The target is a Bro-N domain-containing protein from Cyanobacteriota.

Target sequence: MLNIVFYPANGELSYSVDVSEEIYQWLAKSEFSKIGKSVLRKMEIDGETEKLFLVKLGKDTRKKFKNFFRDVITQESDQVLTQLGDSPSKQEYQQATYRLKILQELRKCIENQDYLYLQRC

Starting minibinder: SLLDGVANIGDAMDDEEDANQFLFIAERVSHAKTRKERVAIFFNFFKDERDLLPKVIKAAKKALKNPKLTKKEREEVKEIKSILEEVAEKIRNQ

Here is the predicted structure of the unmutated complex.
């Protein structure tokens, strides 16, 4: 299972956004992968020290992520509306909106100031 | 895990955005269990990022010249470089 993981202050619960292989590869090839500075850091997780590649979510880095998600969500919303017909089935609706839902979840996490670090794993 | 090897290659790259992009996909590769899986992950990525791959291979060569690498770090960088060279060959034969 592939994830984008958001870490708050030490000792608080991380939040993981599960992504498909296809979405993960798309993110890796997009501007998402280039924003910030990915640094190998030691963190205390459940009493154990782990080494993780983390991007610190400072003000400027969050602004860049917010702009990225605004742009791709706008583009994806246009594609969803084009793909959906007048009376989509439940499956058609879920398939057409899947990417948009993931992008919105990631955007909400970026905007949540409680998260201090991002792991692109 | 090839995590330290990946980090040393990233540190040797000249461009911060290129390093970030490499580290994104390489962290996933570092957790893969087999060479075959690692080659597949890198191939699927680098087939569409052809300009980045030579830069990463160059960075791997540069990292191997660092005298401060531990034996473990050097072995990890060598393995990653070997995987990347196999990927480059597969892309040329595509």
């Amino acid at each position: 299972m592939l994830n984008i993981v958001f870490y708050p202050a030490n000792g608080e619960l991380s939040y993981s956004v599960d992504v498909s292989e296809e979405i993960y590869q798309w993110l890796a090839k997009s501007e998402f992968s280039k924003i910030g500075k990915s640094v190998l850091r030691k963190m205390e997780i459940d009493g154990e020290t782990e080494k993780l590649f983390l991007v610190k979510l400072g003000k400027d880095t969050r602004k860049k992520f917010k702009n990225f998600f605004r742009d791709v969500i706008t583009q994806e919303s246009d594609q969803v509306l084009t793909q959906l017909g007048d009376s989509p089935s439940k499956q058609e609706y879920q398939q057409a909106t899947y990417r948009l839902k993931i992008l919105q979840e990631l955007r909400k996490c970026i905007e949540n100031q409680d998260y201090l670090y991002l792991q692109r794993c | 895990s090839l995590l330290d090897g990946v980090a040393n290659i990233g540190d040797a790259m000249d461009d911060e955005e290129d390093a970030n992009q490499f580290l994104f996909i390489a962290e996933r590769v570092s957790h893969a269990k087999t060479r075959k899986e690692r080659v597949a992950i890198f191939f699927n990525f680098f087939k569409d990022e052809r300009d980045l791959l030579p830069k990463v291979i160059k960075a791997a060569k540069k990292a191997l010249k660092n005298p401060k690498l531990t034996k473990k770090e050097r072995e990890e960088v060598k393995e990653i470089k070997s995987i990347l060279e196999e990927v480059a060959e597969k892309i040329r034969n595509q």

All complexes here are modeled, and the binding outcomes are predictions drawn from them rather than measurements.

## Variant 1: L3F and E16I

Swapping L3F and E16I into the starting binder, the initial template, leaves predicted affinity about the same. In helix 1, phenylalanine lies against target L40, K51 and F53, just as leucine does. In helix 2, isoleucine takes over glutamate's contact with target K37. Neither finds a new partner, and the template is unchanged.

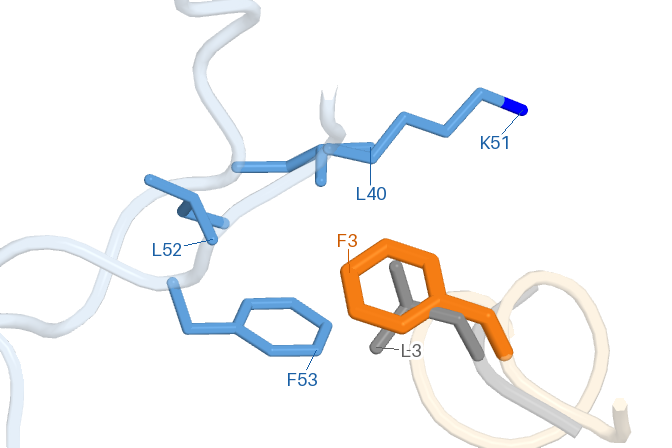
L3F beside target L40, K51, L52 and F53, with the old side chain gray, the new one orange and target residues blue. Each close-up shows one of several predicted models, with close polar atoms joined by dashes; the discussion ignores those that don't recur across predictions.

## Variant 2: F24W

The predicted effect of F24W is neutral, so the template keeps phenylalanine. This helix 2 residue nestles among target Y24, L27, A28, F32, S33 and R120. Tryptophan retains these neighbors, reaches target I4 and still hydrogen-bonds to target Y24, although binder R28 loses contact with that tyrosine. The largely nonpolar pocket appears to accept either aromatic side chain.

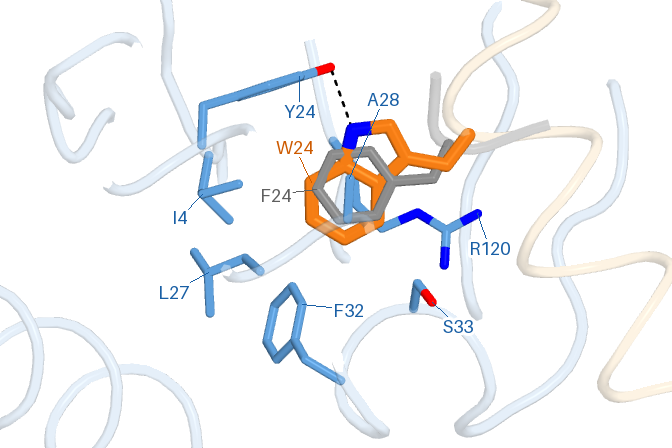
F24W among target I4, Y24, L27, A28, F32, S33 and R120.

## Variant 3: E17W and F45L

With E17W and F45L, computed binding goes down sharply, and both are discarded. In the template, E17 rests against target K34, close to the like-charged E31, while binder F45 in helix 3 covers target A28 and K29. The variant cannot be placed reliably on the target, so its contacts cannot show whether the added bulk or the lost ring is responsible.

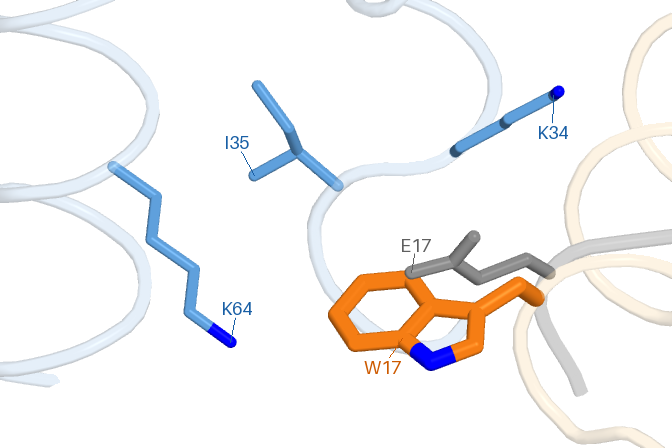
E17W with target K34, I35 and K64.

## Variant 4: L3W

L3W is expected to hurt binding and is not kept. Tryptophan touches target L40 and F53 but gives up leucine's contact with K51. Farther away, binder Q21 no longer lies against target S33, and binder E27 trades target F53 and a hydrogen bond to Q119 for contact with C121. The bulky indole may shift how the binder sits.

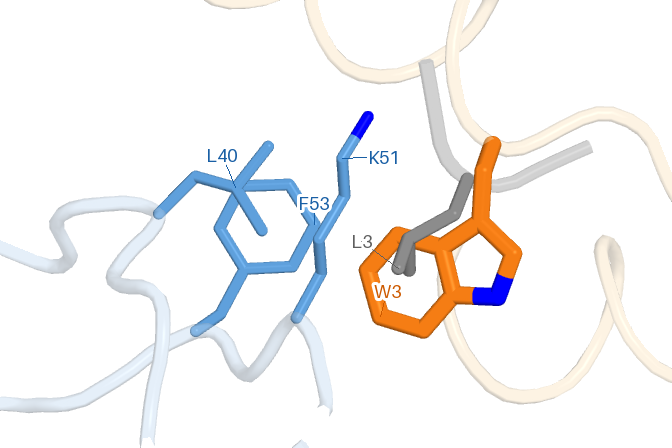
L3W beside target L40, K51 and F53.

## Variant 5: N44E

Predicted affinity rises with N44E, and this variant becomes the template. The helix 3 residue keeps its backbone hydrogen bond to target K29, and the longer glutamate now reaches target Q25. That contact may explain the gain. A negative charge may also suit the nearby lysine, although no new salt bridge appears.

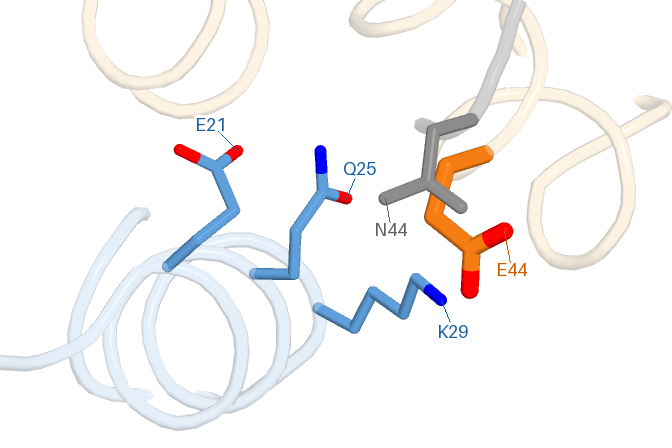
N44E near target E21, Q25 and K29.

## Variant 6: Q21R and E27K

Together, Q21R and E27K have a strongly negative predicted effect, and the template stands. Binder Q21, in helix 2, hydrogen-bonds to the backbone of target A28 and pairs its own backbone with that of S33. Arginine bonds instead to the target backbone at K29 and S30, bringing positive charge close to K34. At binder position 27, lysine leaves target F53 for N3 and C121. Displaced hydrogen bonds and charge repulsion are plausible causes, but the swaps cannot be judged separately.

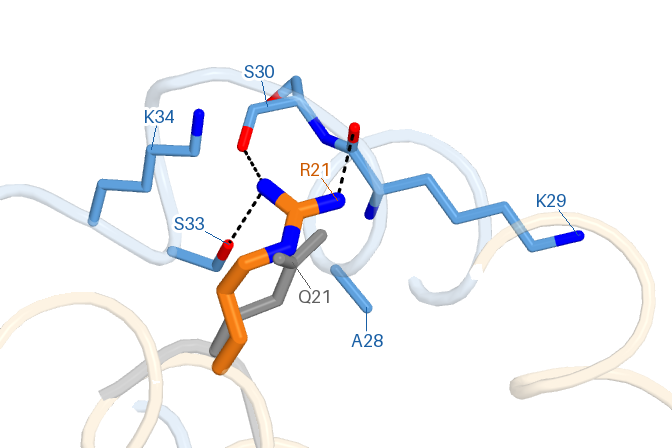
Q21R with target A28, K29, S30, S33 and K34.

## Variant 7: A7S and N20D

A7S and N20D make predicted affinity fall steeply, and neither is retained. In the template, A7 touches target F53, and N20 hydrogen-bonds to the target backbone at K34, G36 and S38. Aspartate lacks asparagine's hydrogen-bond donor, while serine puts a polar group into a nonpolar contact. Either could matter, but the variant yields no dependable complex in which to check.

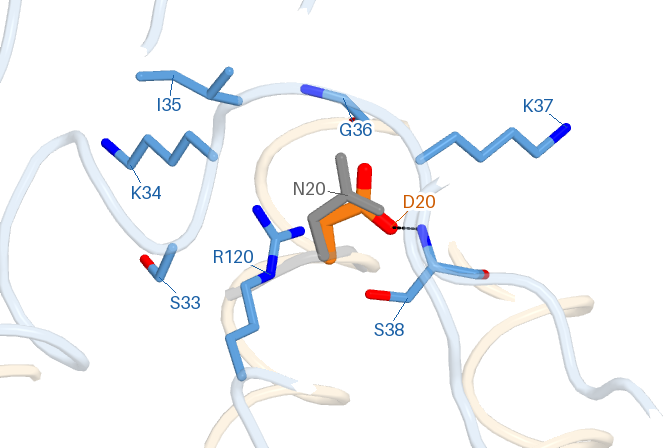
N20D beside target residues S33 through S38 and R120.

## Variant 8: L3K and E17R

Computed binding goes up with L3K and E17R, and both enter the template. Lysine stays against target F53 and adds a hydrogen bond to the backbone of K51. Arginine replaces an acid with a base and forms a salt bridge to target E31, while still touching the positively charged K34. The new attractions seem to outweigh that repulsion, though each swap's share is unknown.

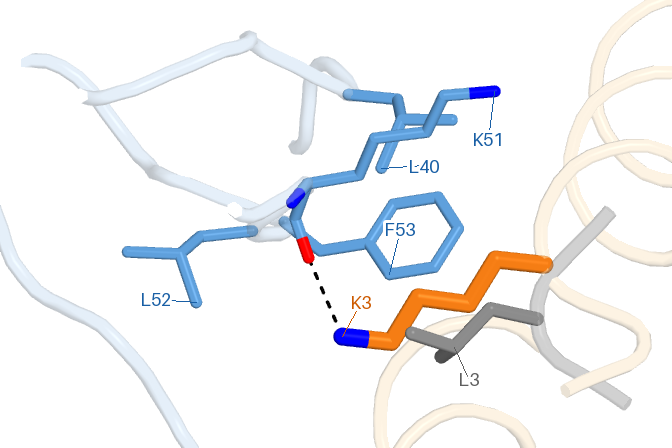
L3K beside target L40, K51, L52 and F53.

## Variant 9: R28N and I41D

The pair R28N and I41D is expected to hurt binding greatly and is dropped. Template R28, in helix 2, lies along target L2 and Y24 and forms a salt bridge with E21. Binder I41, in helix 3, only grazes target Q25. A short, neutral asparagine cannot supply the salt bridge, which suggests one cause, but the variant's placement is too uncertain to confirm it.

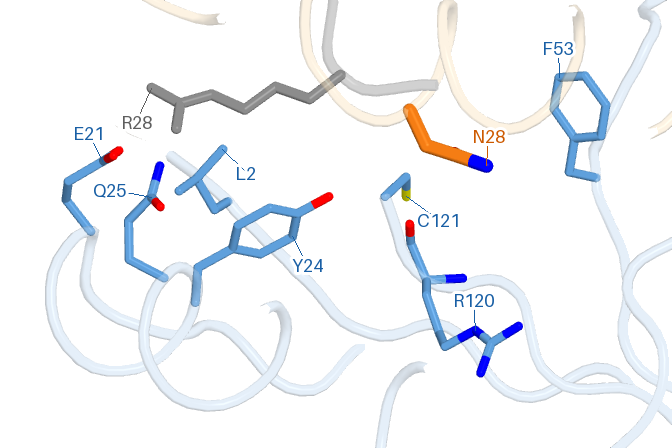
R28N, overlaid on the earlier design's pose, with target residues including L2, E21, Y24 and Q25.

## Variant 10: K36E

K36E makes essentially no difference to computed binding and is not adopted. Neither lysine nor glutamate at this helix 3 position holds a lasting contact with the target, which probably explains why reversing the charge matters so little.

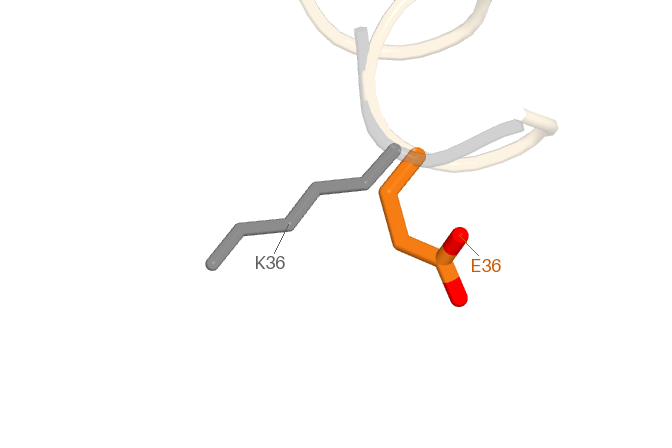
K36E, with no target residue near enough to be drawn.

## Variant 11: V6F and H31R

For V6F with H31R, the predicted effect is positive, and the template takes both. Phenylalanine in helix 1 meets target F53, as valine does. Arginine in helix 2 reaches target C121, whereas histidine has no consistent partner. Elsewhere, binder K3 gains target L40 and binder N20 gains a backbone hydrogen bond to target R120, while binder E44 loses target Q25. The extended interface may account for the gain, but neither swap is isolated here.

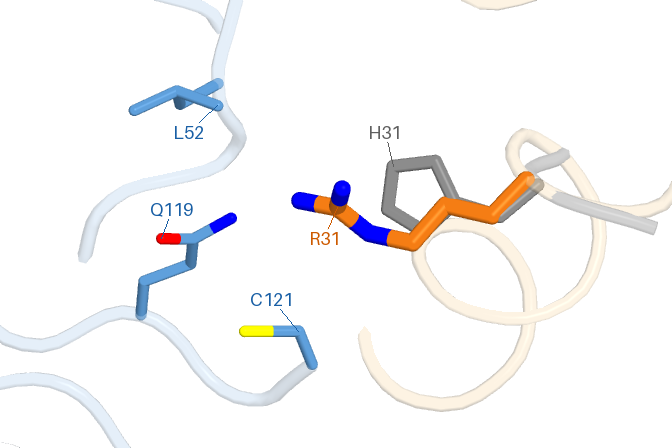
H31R near target L52, Q119 and C121.

## Variant 12: R17Q and Q21L

When R17Q accompanies Q21L, predicted affinity falls far below the template's, and both are rejected. Glutamine at position 17 still touches target K34 but loses the salt bridge to E31. Leucine at position 21 merely brushes target A28 and S33, without the former hydrogen bonds. Binder A7 and N20 also lose contacts, suggesting that the disruption spreads along the interface.

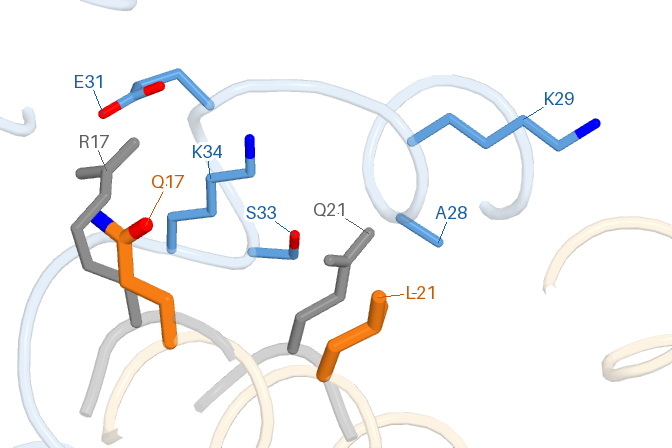
Q21L and R17Q with target A28, K29, E31, S33 and K34.

## Variant 13: D4E and R17E

D4E and R17E send computed binding down, so the template stays. In helix 1, glutamate preserves aspartate's salt bridge with target K51. At binder position 17, however, attraction to target E31 gives way to neighboring negative charges. The charge reversal is therefore the likelier cause, though binder K3 also loses its side-on contact with target K51.

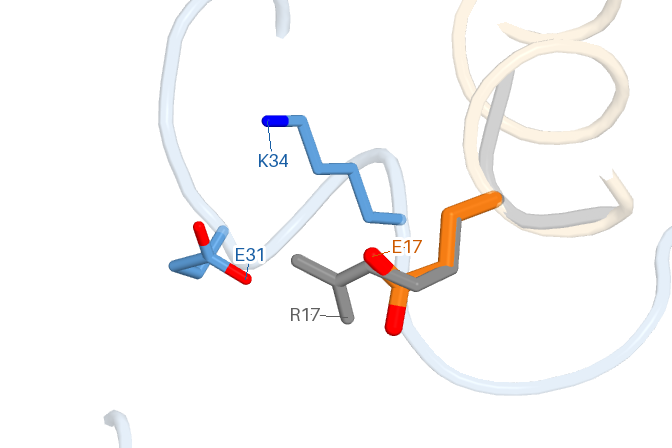
R17E beside target E31 and K34.

## Variant 14: R17Q and E49Y

Combining R17Q with E49Y has a negative predicted effect, and neither carries forward. In a binder loop, tyrosine keeps glutamate's contact with target K29 and adds a hydrogen bond to its backbone. Binder Q21 also gains a hydrogen bond to target S33. These additions apparently cannot offset the losses, notably the salt bridge from position 17 to target E31.

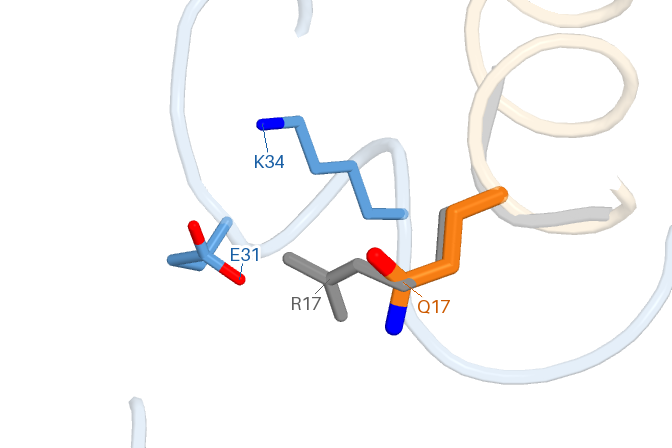
R17Q beside target E31 and K34.

## Variant 15: F6K

Predicted affinity holds roughly steady with F6K, and the template keeps F6. Lysine only skims target F53 and C121, and binder K3 no longer rests against target L40, K51 and F53. New contacts from binder N20, F24 and R28 to target R120, I4 and Q25, respectively, may compensate. The ring at position 6 thus seems dispensable, hinting that H31R matters more in variant 11.

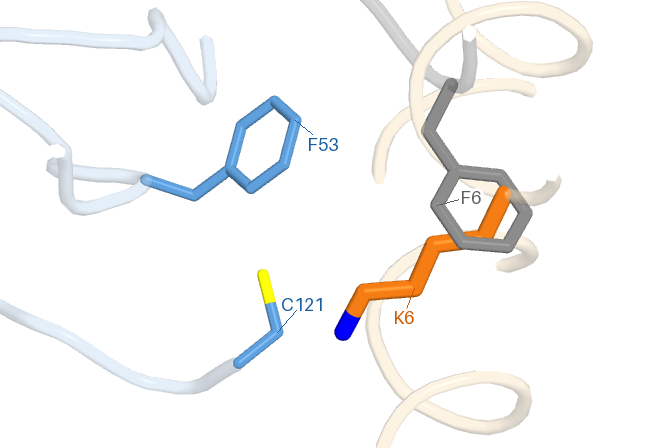
F6K near target F53 and C121.

## Variant 16: R17D and L23Y

R17D and L23Y bring a large drop in computed binding and are set aside. Aspartate cannot form arginine's salt bridge with target E31. Tyrosine in helix 2 meets target S38 and F53, as leucine does, yet binder N20 loses its bond to target R120 and binder Q21 parts from target S33. The altered charge, the larger ring or both may unseat this helix.

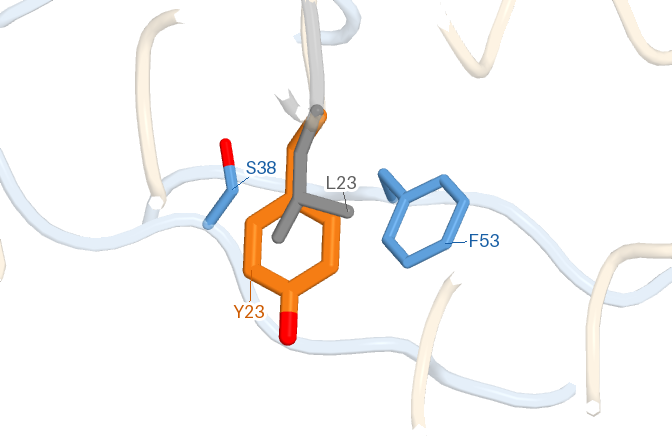
L23Y beside target S38 and F53.

## The resulting design

The best design carries L3K, V6F, E17R, H31R and N44E. Its predicted binding is far better than the starting binder's, and its interface is modeled with confidence.

Final sequence: SLKDGFANIGDAMDDERDANQFLFIAERVSRAKTRKERVAIFFEFFKDERDLLPKVIKAAKKALKNPKLTKKEREEVKEIKSILEEVAEKIRNQ

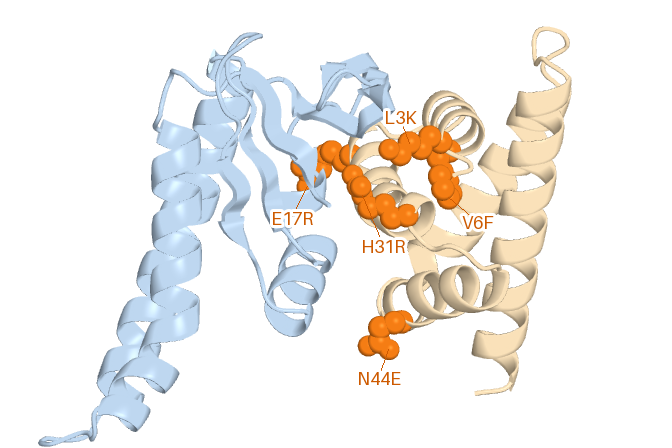
The whole final complex, with the target pale blue, the binder pale orange and side chains that differ from the start as orange spheres.

The predictions favor an interface carried by binder helix 2. They prefer arginine at position 17, opposite target E31: every variant that removes it fares worse, though always alongside another swap. They also favor keeping the neutral amides N20 and Q21 for hydrogen bonds to the target backbone, phenylalanine or tryptophan at position 24 for the nonpolar pocket, and R28 opposite target E21. Binder L23, E27 and R31 extend this face toward target F53 and C121.

On the flanks, the favored helix 1 covers target F53 and offers an acid at position 4 to target K51, with some freedom at position 6. Helix 3 surrounds target K29 with E44, F45 and D48, and N44E is the only swap predicted to help when made alone.

The predictions argue against tryptophan at binder position 3 and an acid at position 17. With less certainty, because the swaps come in pairs, they also discourage exchanging the amides at 20 and 21 for charged or nonpolar side chains, or shrinking R28 or F45.